The starting design was a 63-residue helical minibinder that laid its long first helix across the VHS domain of Arabidopsis thaliana TOM1-like protein 6, with some support from its second helix.

Target: ATSDLLLGPDWTTNMEICDSVNSLHWQAKDVVKAVKKRLQHKSSRVQLLALTLLETLVKNCGDYLHHQVAEKNILGEMVKIVKKKADMQVRDKILVMVDSWQQAFGGPEGKYPQYYWAYDELRRSGVEFP

Starting binder: HSERERERREREEEMLELALAFLDYLDRAYDEGDEEALRIAEELLRALQTIDFERGFEIIRSA

Here is the predicted structure of the unmutated complex.
């Protein structure tokens, strides 16, 4: 006989789901910390790749990720990049992302107001969104 | 309701695992000049984008 008869596939799947919920907090924290580091990189290509990752995560991830984006002030880093004489491709990518997010996430009264605050800061500074 | 939440958490875990791997390889690619690490990082980013398309398409069809 095989030991597989002692544990059904449904029990294994349920344990994996529980582990996933418990790990999301730490994974979100580590990912956002690492993204912030890459936004501070000198290479515009590194910055673009990190922004592409962040865009995908903000679109698809839940409260743990959004909380970390706020806590680590990722949007403040993005605003700094726009305000510097940065690479235009990086600047344009950030503007597209921030504009999309402020529309998606409900403004200053929404669940994730950090996206509106970044948008509003840029708009008030005279930045033209695409 | 609970099935959609489970699917969301599973997708999120998978994306975060790939994201961490991507960021590790990106470090090696640009800080150490490792061309193979760059190729792997680009493959991981493509995998993330594939998950996004597949999950987004599934969500739209089920709505």
């Amino acid at each position: 006989a095989t030991s597989d008869l002692l544990l059904g596939p449904d029990w294994t799947t349920n344990m994996e789901i529980c582990d996933s919920v418990n790990s999301l907090h730490w994974q979100a924290k580590d990912v956002v910390k690492a993204v912030k580091k890459r936004l501070q990189h000198k290479s515009s290509r590194v910055q673009l790749l990190a922004l592409t990752l962040l865009e995908t995560l903000v679109k698809n991830c839940g409260d743990y990720l959004h909380h970390q984006v706020a806590e680590k002030n990722i949007l403040g880093e993005m605003v700094k990049i726009v305000k510097k004489k940065a690479d235009m491709q990086v600047r344009d990518k950030i503007l597209v992302m921030v504009d999309s997010w402020q529309q998606a996430f409900g403004g200053p009264e929404g669940k994730y107001p950090q996206y509106y605050w970044a948008y509003d800061e840029l708009r008030r500074s005279g930045v033209e969104f695409p | 309701h609970s099935e959609r939440e489970r699917e969301r958490r599973e997708r999120e875990e998978e994306m975060l695992e790939l994201a961490l791997a991507f960021l590790d390889y990106l470090d090696r690619a640009y800080d150490e000049g490792d061309e193979e690490a760059l190729r792997i990082a680009e493959e991981l980013l493509r995998a993330l984008q594939t998950i996004d398309f597949e999950r987004g398409f599934e969500i739209i069809r089920s709505a």

The binder's Leu16, Ala19, Phe22 and Leu23 covered a hydrophobic surface that included target Ala28, Val31, Leu49 and Leu53. Toward the edges, binder Glu12 hydrogen-bonded to the backbone of target Gly62, and binder Asp27 formed a salt bridge with target Arg38. All structures and outcomes here are predictions, with no measurements behind them.

The first candidate, L16F, ranked level with the start and was not kept. The ring traded leucine's contact with target Val31 for Leu24, Leu57, Cys61 and Leu65, a wider reach that brought no evident benefit.

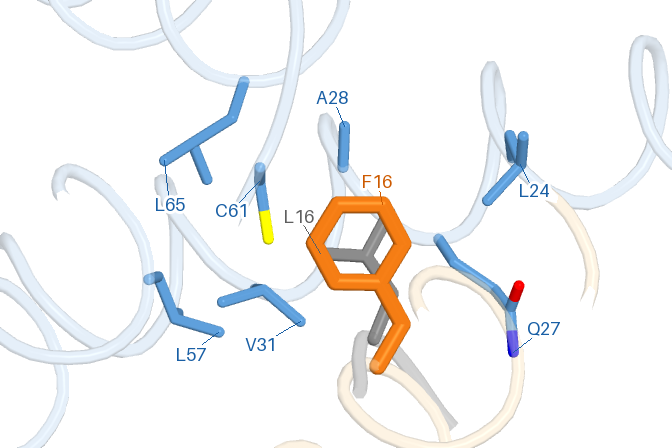
L16F beside target Leu24, Val31 and Leu57, with the old side chain gray, the new one orange and target residues blue. The close-ups each come from a single predicted structure, whose polar contacts are dashed; the description keeps to bonds found in a majority of the models.

Pairing L16F with L23F was predicted to boost binding, and this became the current lead. Binder Phe16 now reached target Val31 as well, while binder Phe23 gave up that valine, kept target Ala34, Val35 and Leu53, and added Arg38. Since L16F alone had changed little, the gain probably came from Phe23, whose ring could lie along the arginine's long side chain.

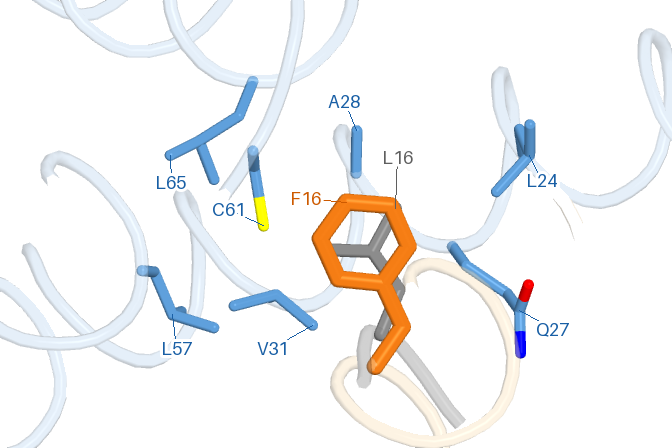
L16F among target Leu24, Val31, Leu57 and Leu65.

A19W ranked far lower than the current lead. Alanine had sat against target Val31 and Leu53; tryptophan extended to Thr56 and Leu57, while binder Glu12 lost its hold on target Leu24, Cys61 and Gly62. So much central bulk probably disturbed the seating of the helix.

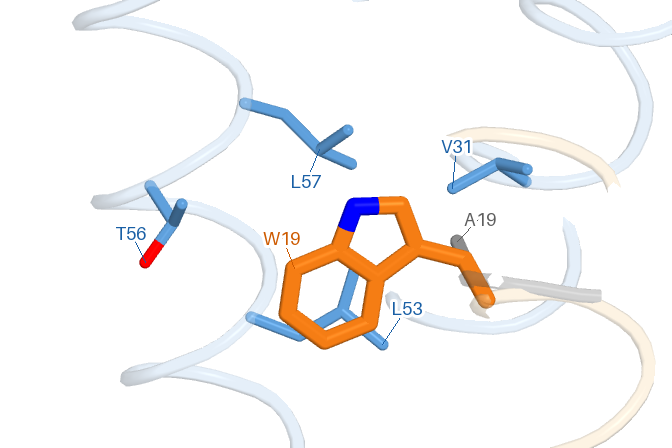
A19W with target Val31, Leu53, Thr56 and Leu57.

A19G with D52Y was predicted to be tolerated, leaving the lead in place. Glycine only grazed target Val31 and Leu53, and tyrosine lost the aspartate's hydrogen bond to target Asn60. New contacts elsewhere, including binder Met15 against target Cys61, may have compensated.

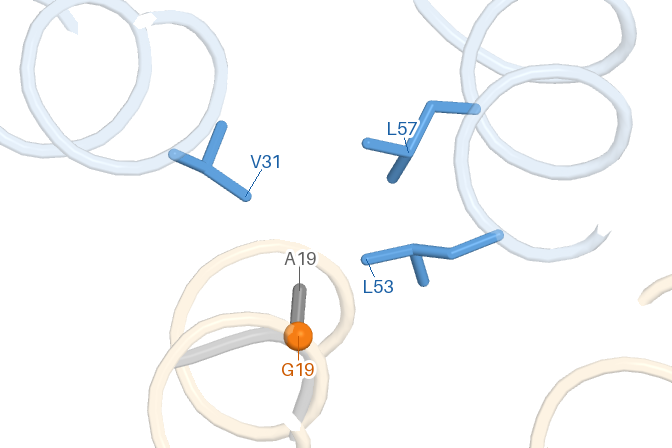
A19G facing target Val31, Leu53 and Leu57.

Together, F22K and D52Q were predicted to be severely damaging, and the binder could no longer be placed reliably. Its Phe22 had covered target Leu49 and Leu53, so a charge on that greasy patch is the likelier cause, although replacing the aspartate that bonded to target Asn60 may have contributed.

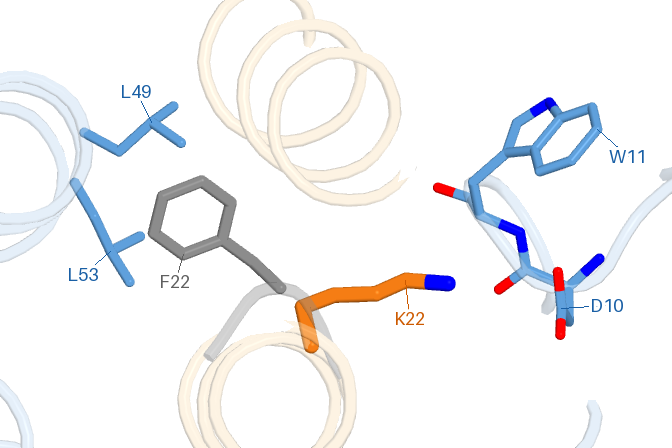
F22K with target Asp10, Trp11, Leu49 and Leu53.

The reversion F16L ranked alongside the current lead, which kept its phenylalanine. Leucine retained target Leu24, Gln27, Ala28 and Leu57 but let go of Val31, Cys61 and Leu65. This candidate differed from the start only by L23F, strengthening the case for that mutation.

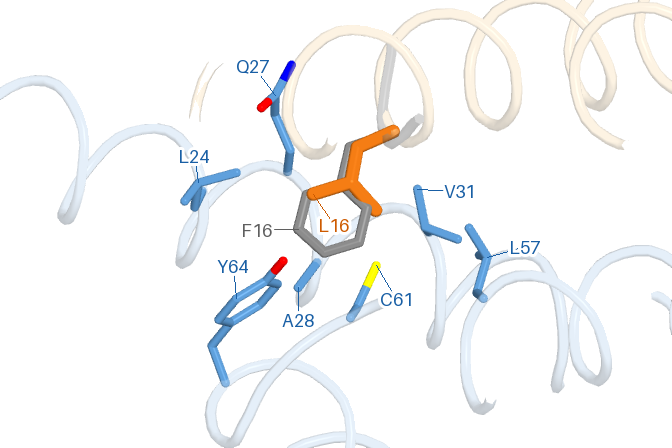
F16L near target Leu24, Gln27, Ala28 and Leu57.

Combining E12I and A19L was predicted to diminish binding. Isoleucine lost the glutamate's contacts, including the bond to target Gly62, and in a shifted pose the leucine met target Trp26 and Val31 instead of Val31 and Leu53. This again suggested limited room at binder position 19, though either mutation could be responsible.

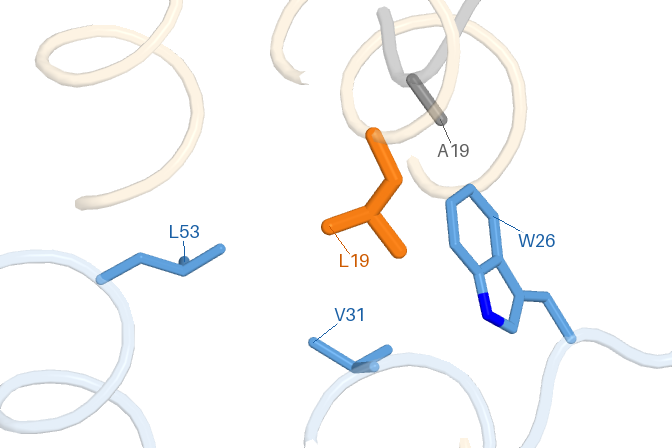
A19L with target Trp26, Val31 and Leu53, the old binder overlaid on the new pose.

R11S with E12N made no appreciable difference and was set aside. Serine lost only a glancing contact with target Asn60, while asparagine stayed against target Leu24 and Cys61 without bonding to Gly62. That bond seemed dispensable here, perhaps because binder Arg8 gained one to the backbone of target Asn60.

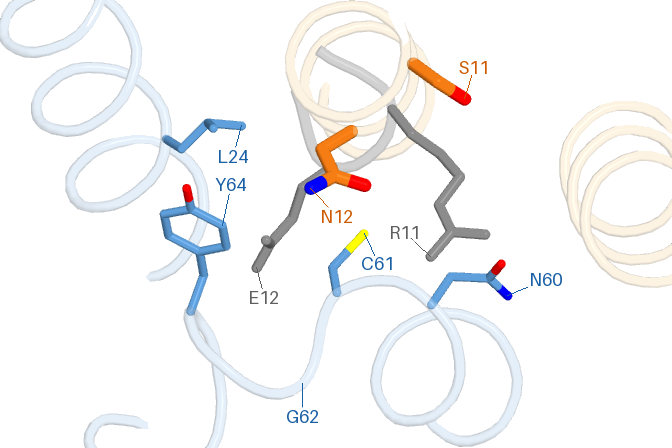
E12N and R11S near target Leu24, Asn60, Cys61 and Gly62.

E42L, on the second helix, was predicted to be advantageous and was carried forward. It exchanged a salt bridge to target Arg45 for contact with target Leu49, which binder Phe22 also touched. Extending the hydrophobic cover plausibly outweighed an ion pair competing with water, even though binder Asp52 also lost its bond to target Asn60.

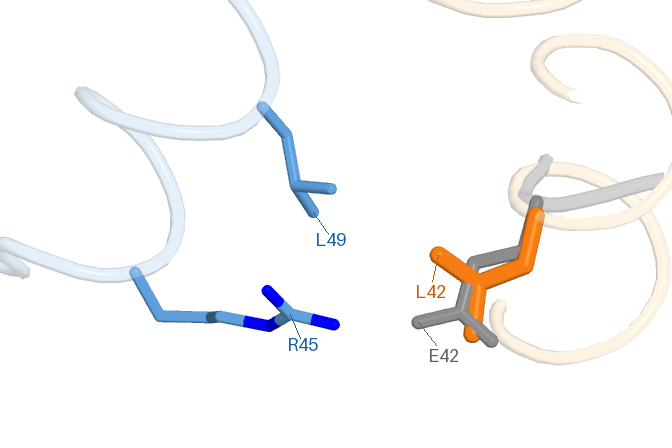
E42L beside target Arg45 and Leu49.

The candidate carrying E17I and L20K ranked about even with the new lead and was not adopted. The pose shifted: lysine met target Leu24 and Trp26, whereas leucine had covered Asp30 and Val31, and isoleucine reached target Cys18 and Asn22. A similar rank thus concealed a different arrangement.

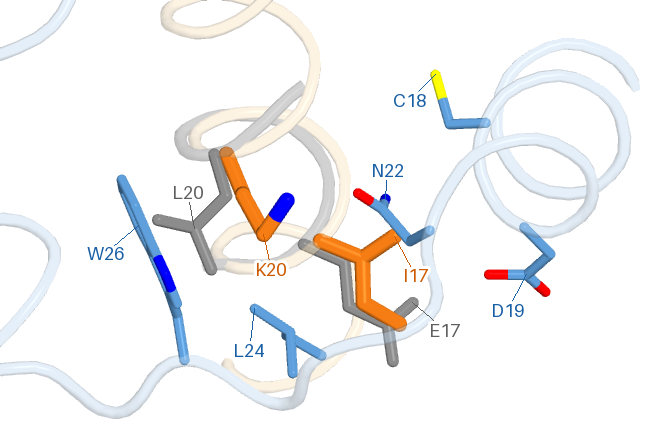
L20K and E17I with target Cys18, Asn22, Leu24 and Trp26, the old binder overlaid on the new pose.

E17I with D24R ranked slightly higher and became the current lead. Binder residue 17 merely brushed target Gln27 before and after, and binder residue 24 had no persistent partner in either form. The pair made the binder less negative, but the contacts do not explain the small gain.

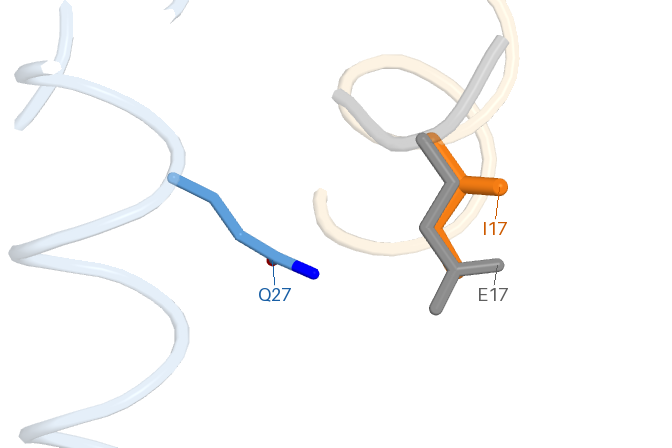
E17I next to target Gln27.

F57R and I60L, both in the third helix, were predicted to be tolerated but were not retained. Neither position engaged the target consistently before or after, which fits the unchanged standing.

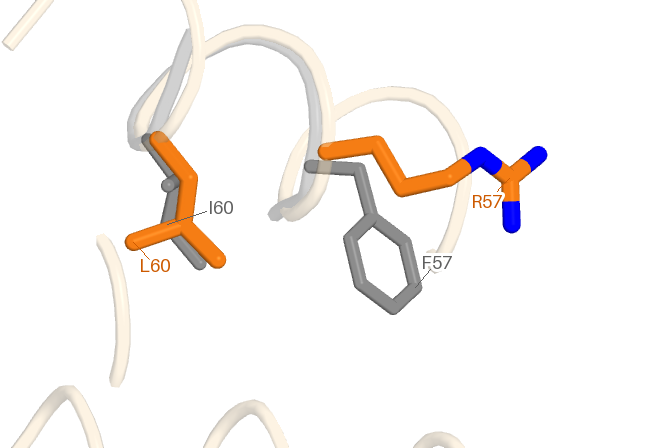
F57R and I60L, with no target residue near enough to draw.

L20Y left the ranking much as it was, and the lead stood. Tyrosine abandoned target Asp30 and Val31 for Val21, Leu24 and Trp26, and hydrogen-bonded to target Ser20. As in the lysine candidate, the pose moved, with new contacts apparently offsetting those lost.

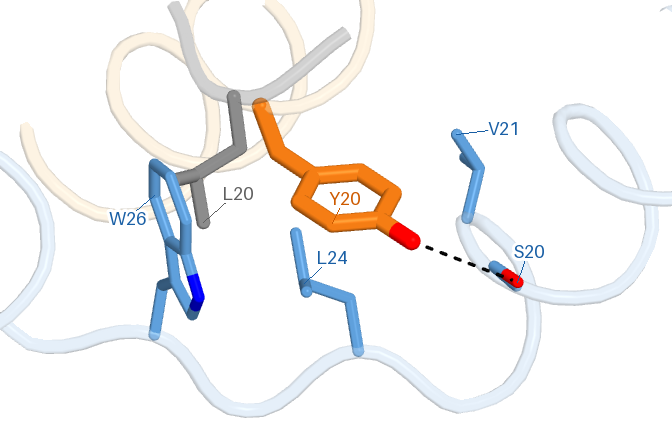
L20Y with target Ser20, Val21, Leu24 and Trp26, the old binder overlaid on the new pose.

With H1Y and L45V, the design ranked lower. The terminal tyrosine picked up target Ile17, but valine kept only target Thr52, where leucine had also reached Leu53. Valine's shorter reach and poorer fit to a helix offer a reasonable explanation, although it was not tried alone.

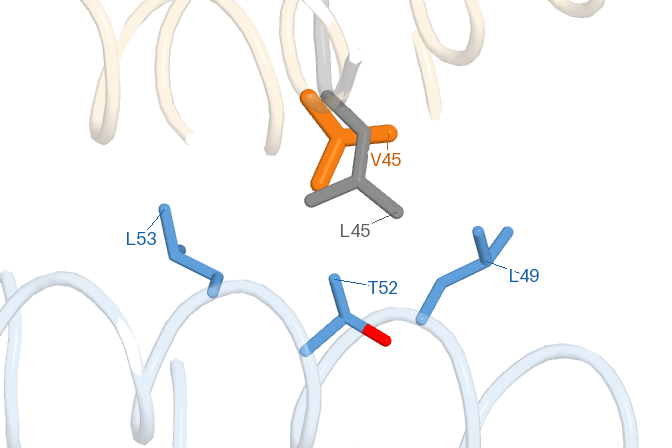
L45V opposite target Leu49, Thr52 and Leu53.

F16L plus Y30A was predicted to be neutral and was not taken up. Leucine held a smaller patch of target Gln27, Ala28 and Val31, and alanine only skimmed target Val46, on which the tyrosine had rested. Neither ring appeared essential.

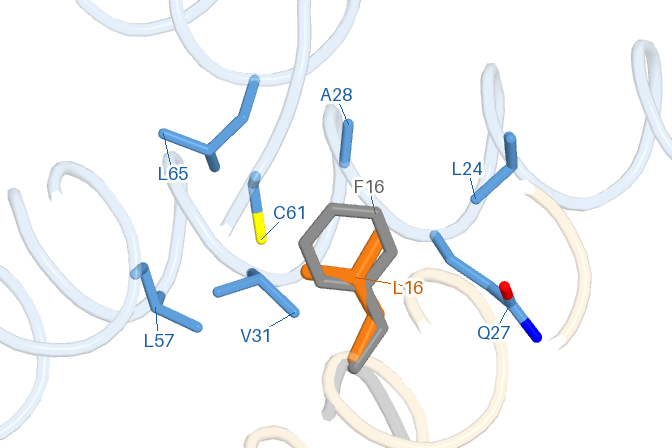
F16L against target Gln27, Ala28 and Val31.

E10R with F16L likewise matched the current lead without replacing it. Binder position 10 had no stable target contact with either charge, and leucine again settled on target Gln27, Ala28 and Val31, which was apparently enough.

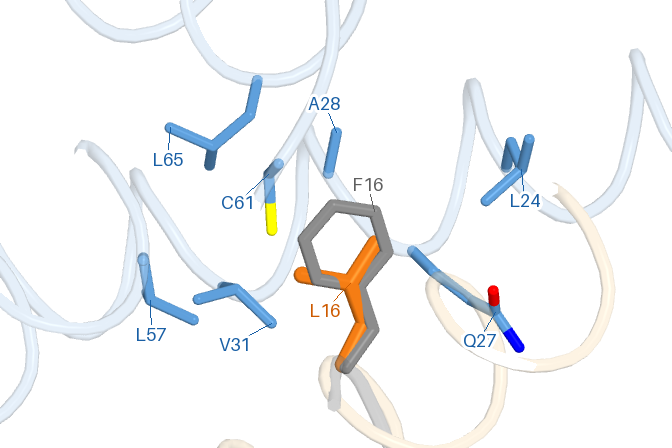
F16L amid target Gln27, Ala28, Val31 and Leu57.

E13T was predicted to be tolerated, and the lead kept its glutamate. That side chain had only loosely approached target Ser20, Ser23, Leu24 and Gln27, and threonine still brushed the last two, so there was probably little to lose.

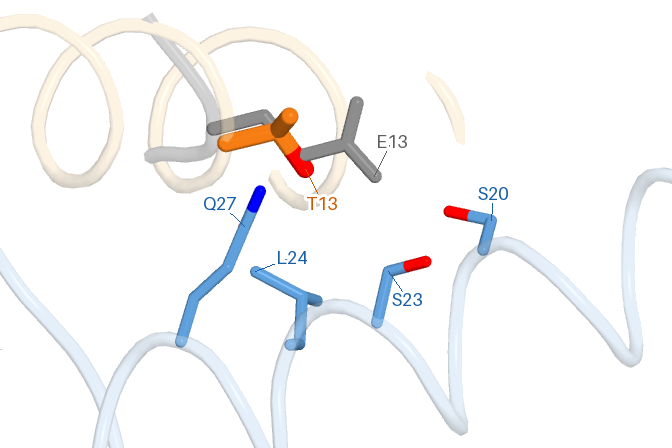
E13T near target Ser20, Ser23, Leu24 and Gln27.

E12M with Y30S ranked slightly lower. Methionine stayed on target Leu24 and Cys61 but lost the Gly62 hydrogen bond, and serine largely withdrew from target Val46. Similar losses had been tolerated separately, so the small penalty may reflect their sum.

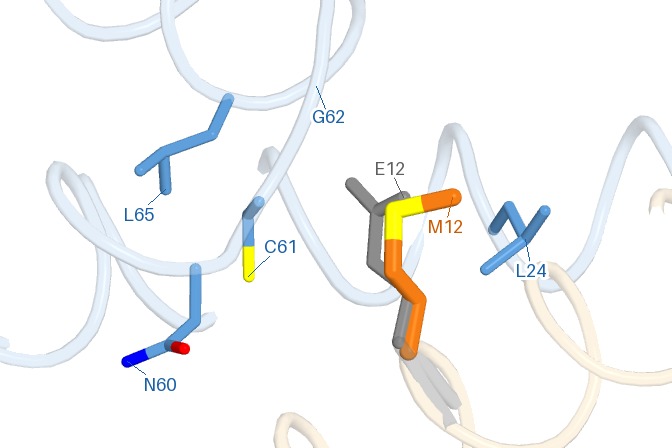
E12M beside target Leu24, Cys61 and Gly62.

R9Y with F16D was predicted to diminish binding sharply, and no dependable arrangement of the complex emerged. Binder Arg9 had leaned on target Leu24, while binder Phe16 had filled a largely nonpolar site lined by target Val31, Leu57 and Leu65. The cost of burying aspartate there is the likeliest cause, though R9Y cannot be excluded.

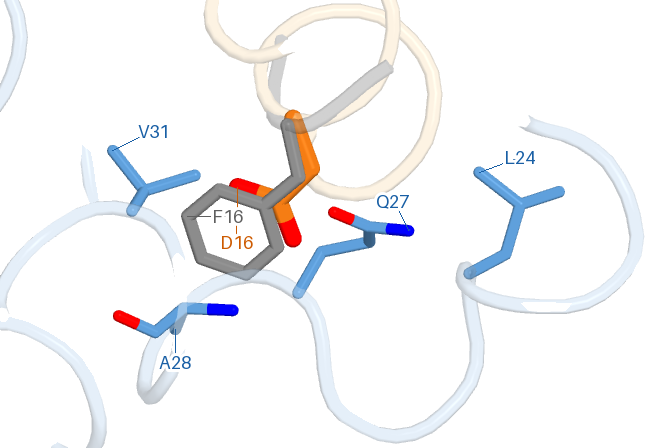
F16D with target Leu24, Gln27, Ala28 and Val31, the old binder overlaid on the new pose.

The best design overall carried L16F, E17I, L23F, D24R and E42L. It ranked far higher than the start, and its interface was predicted with confidence.

Final binder: HSERERERREREEEMFILALAFFRYLDRAYDEGDEEALRIALELLRALQTIDFERGFEIIRSA

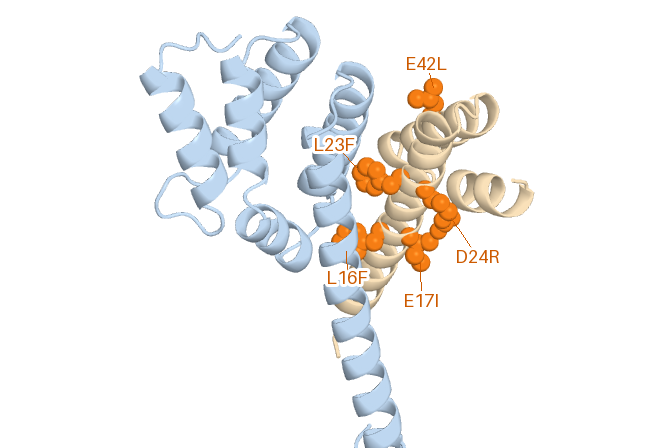
The whole final complex, with the target pale blue, the binder pale orange and side chains that differ from the start as orange spheres.

Against this target, the predictions favor a continuous hydrophobic face with carefully sized side chains. On the binder, that means leucine or phenylalanine at 16, a small residue at 19 over target Val31 and Leu53, phenylalanine at 22 over target Leu49 and Leu53, and phenylalanine at 23 beside target Arg38, which also pairs with binder Asp27. Binder leucines at 42 and 45 extend the cover across target Leu49, Thr52 and Leu53, while leucine at 20 seems to help preserve the pose.

The predictions are more permissive at binder positions 10, 11, 13, 57 and 60, and slightly favor Ile17 with Arg24 for no evident structural reason. Judging mostly from paired mutations, they disfavor charge at 16 or 22, bulk at 19, a shorter side chain at 45 and, mildly, weakening the edge contacts at 12 and 30 together.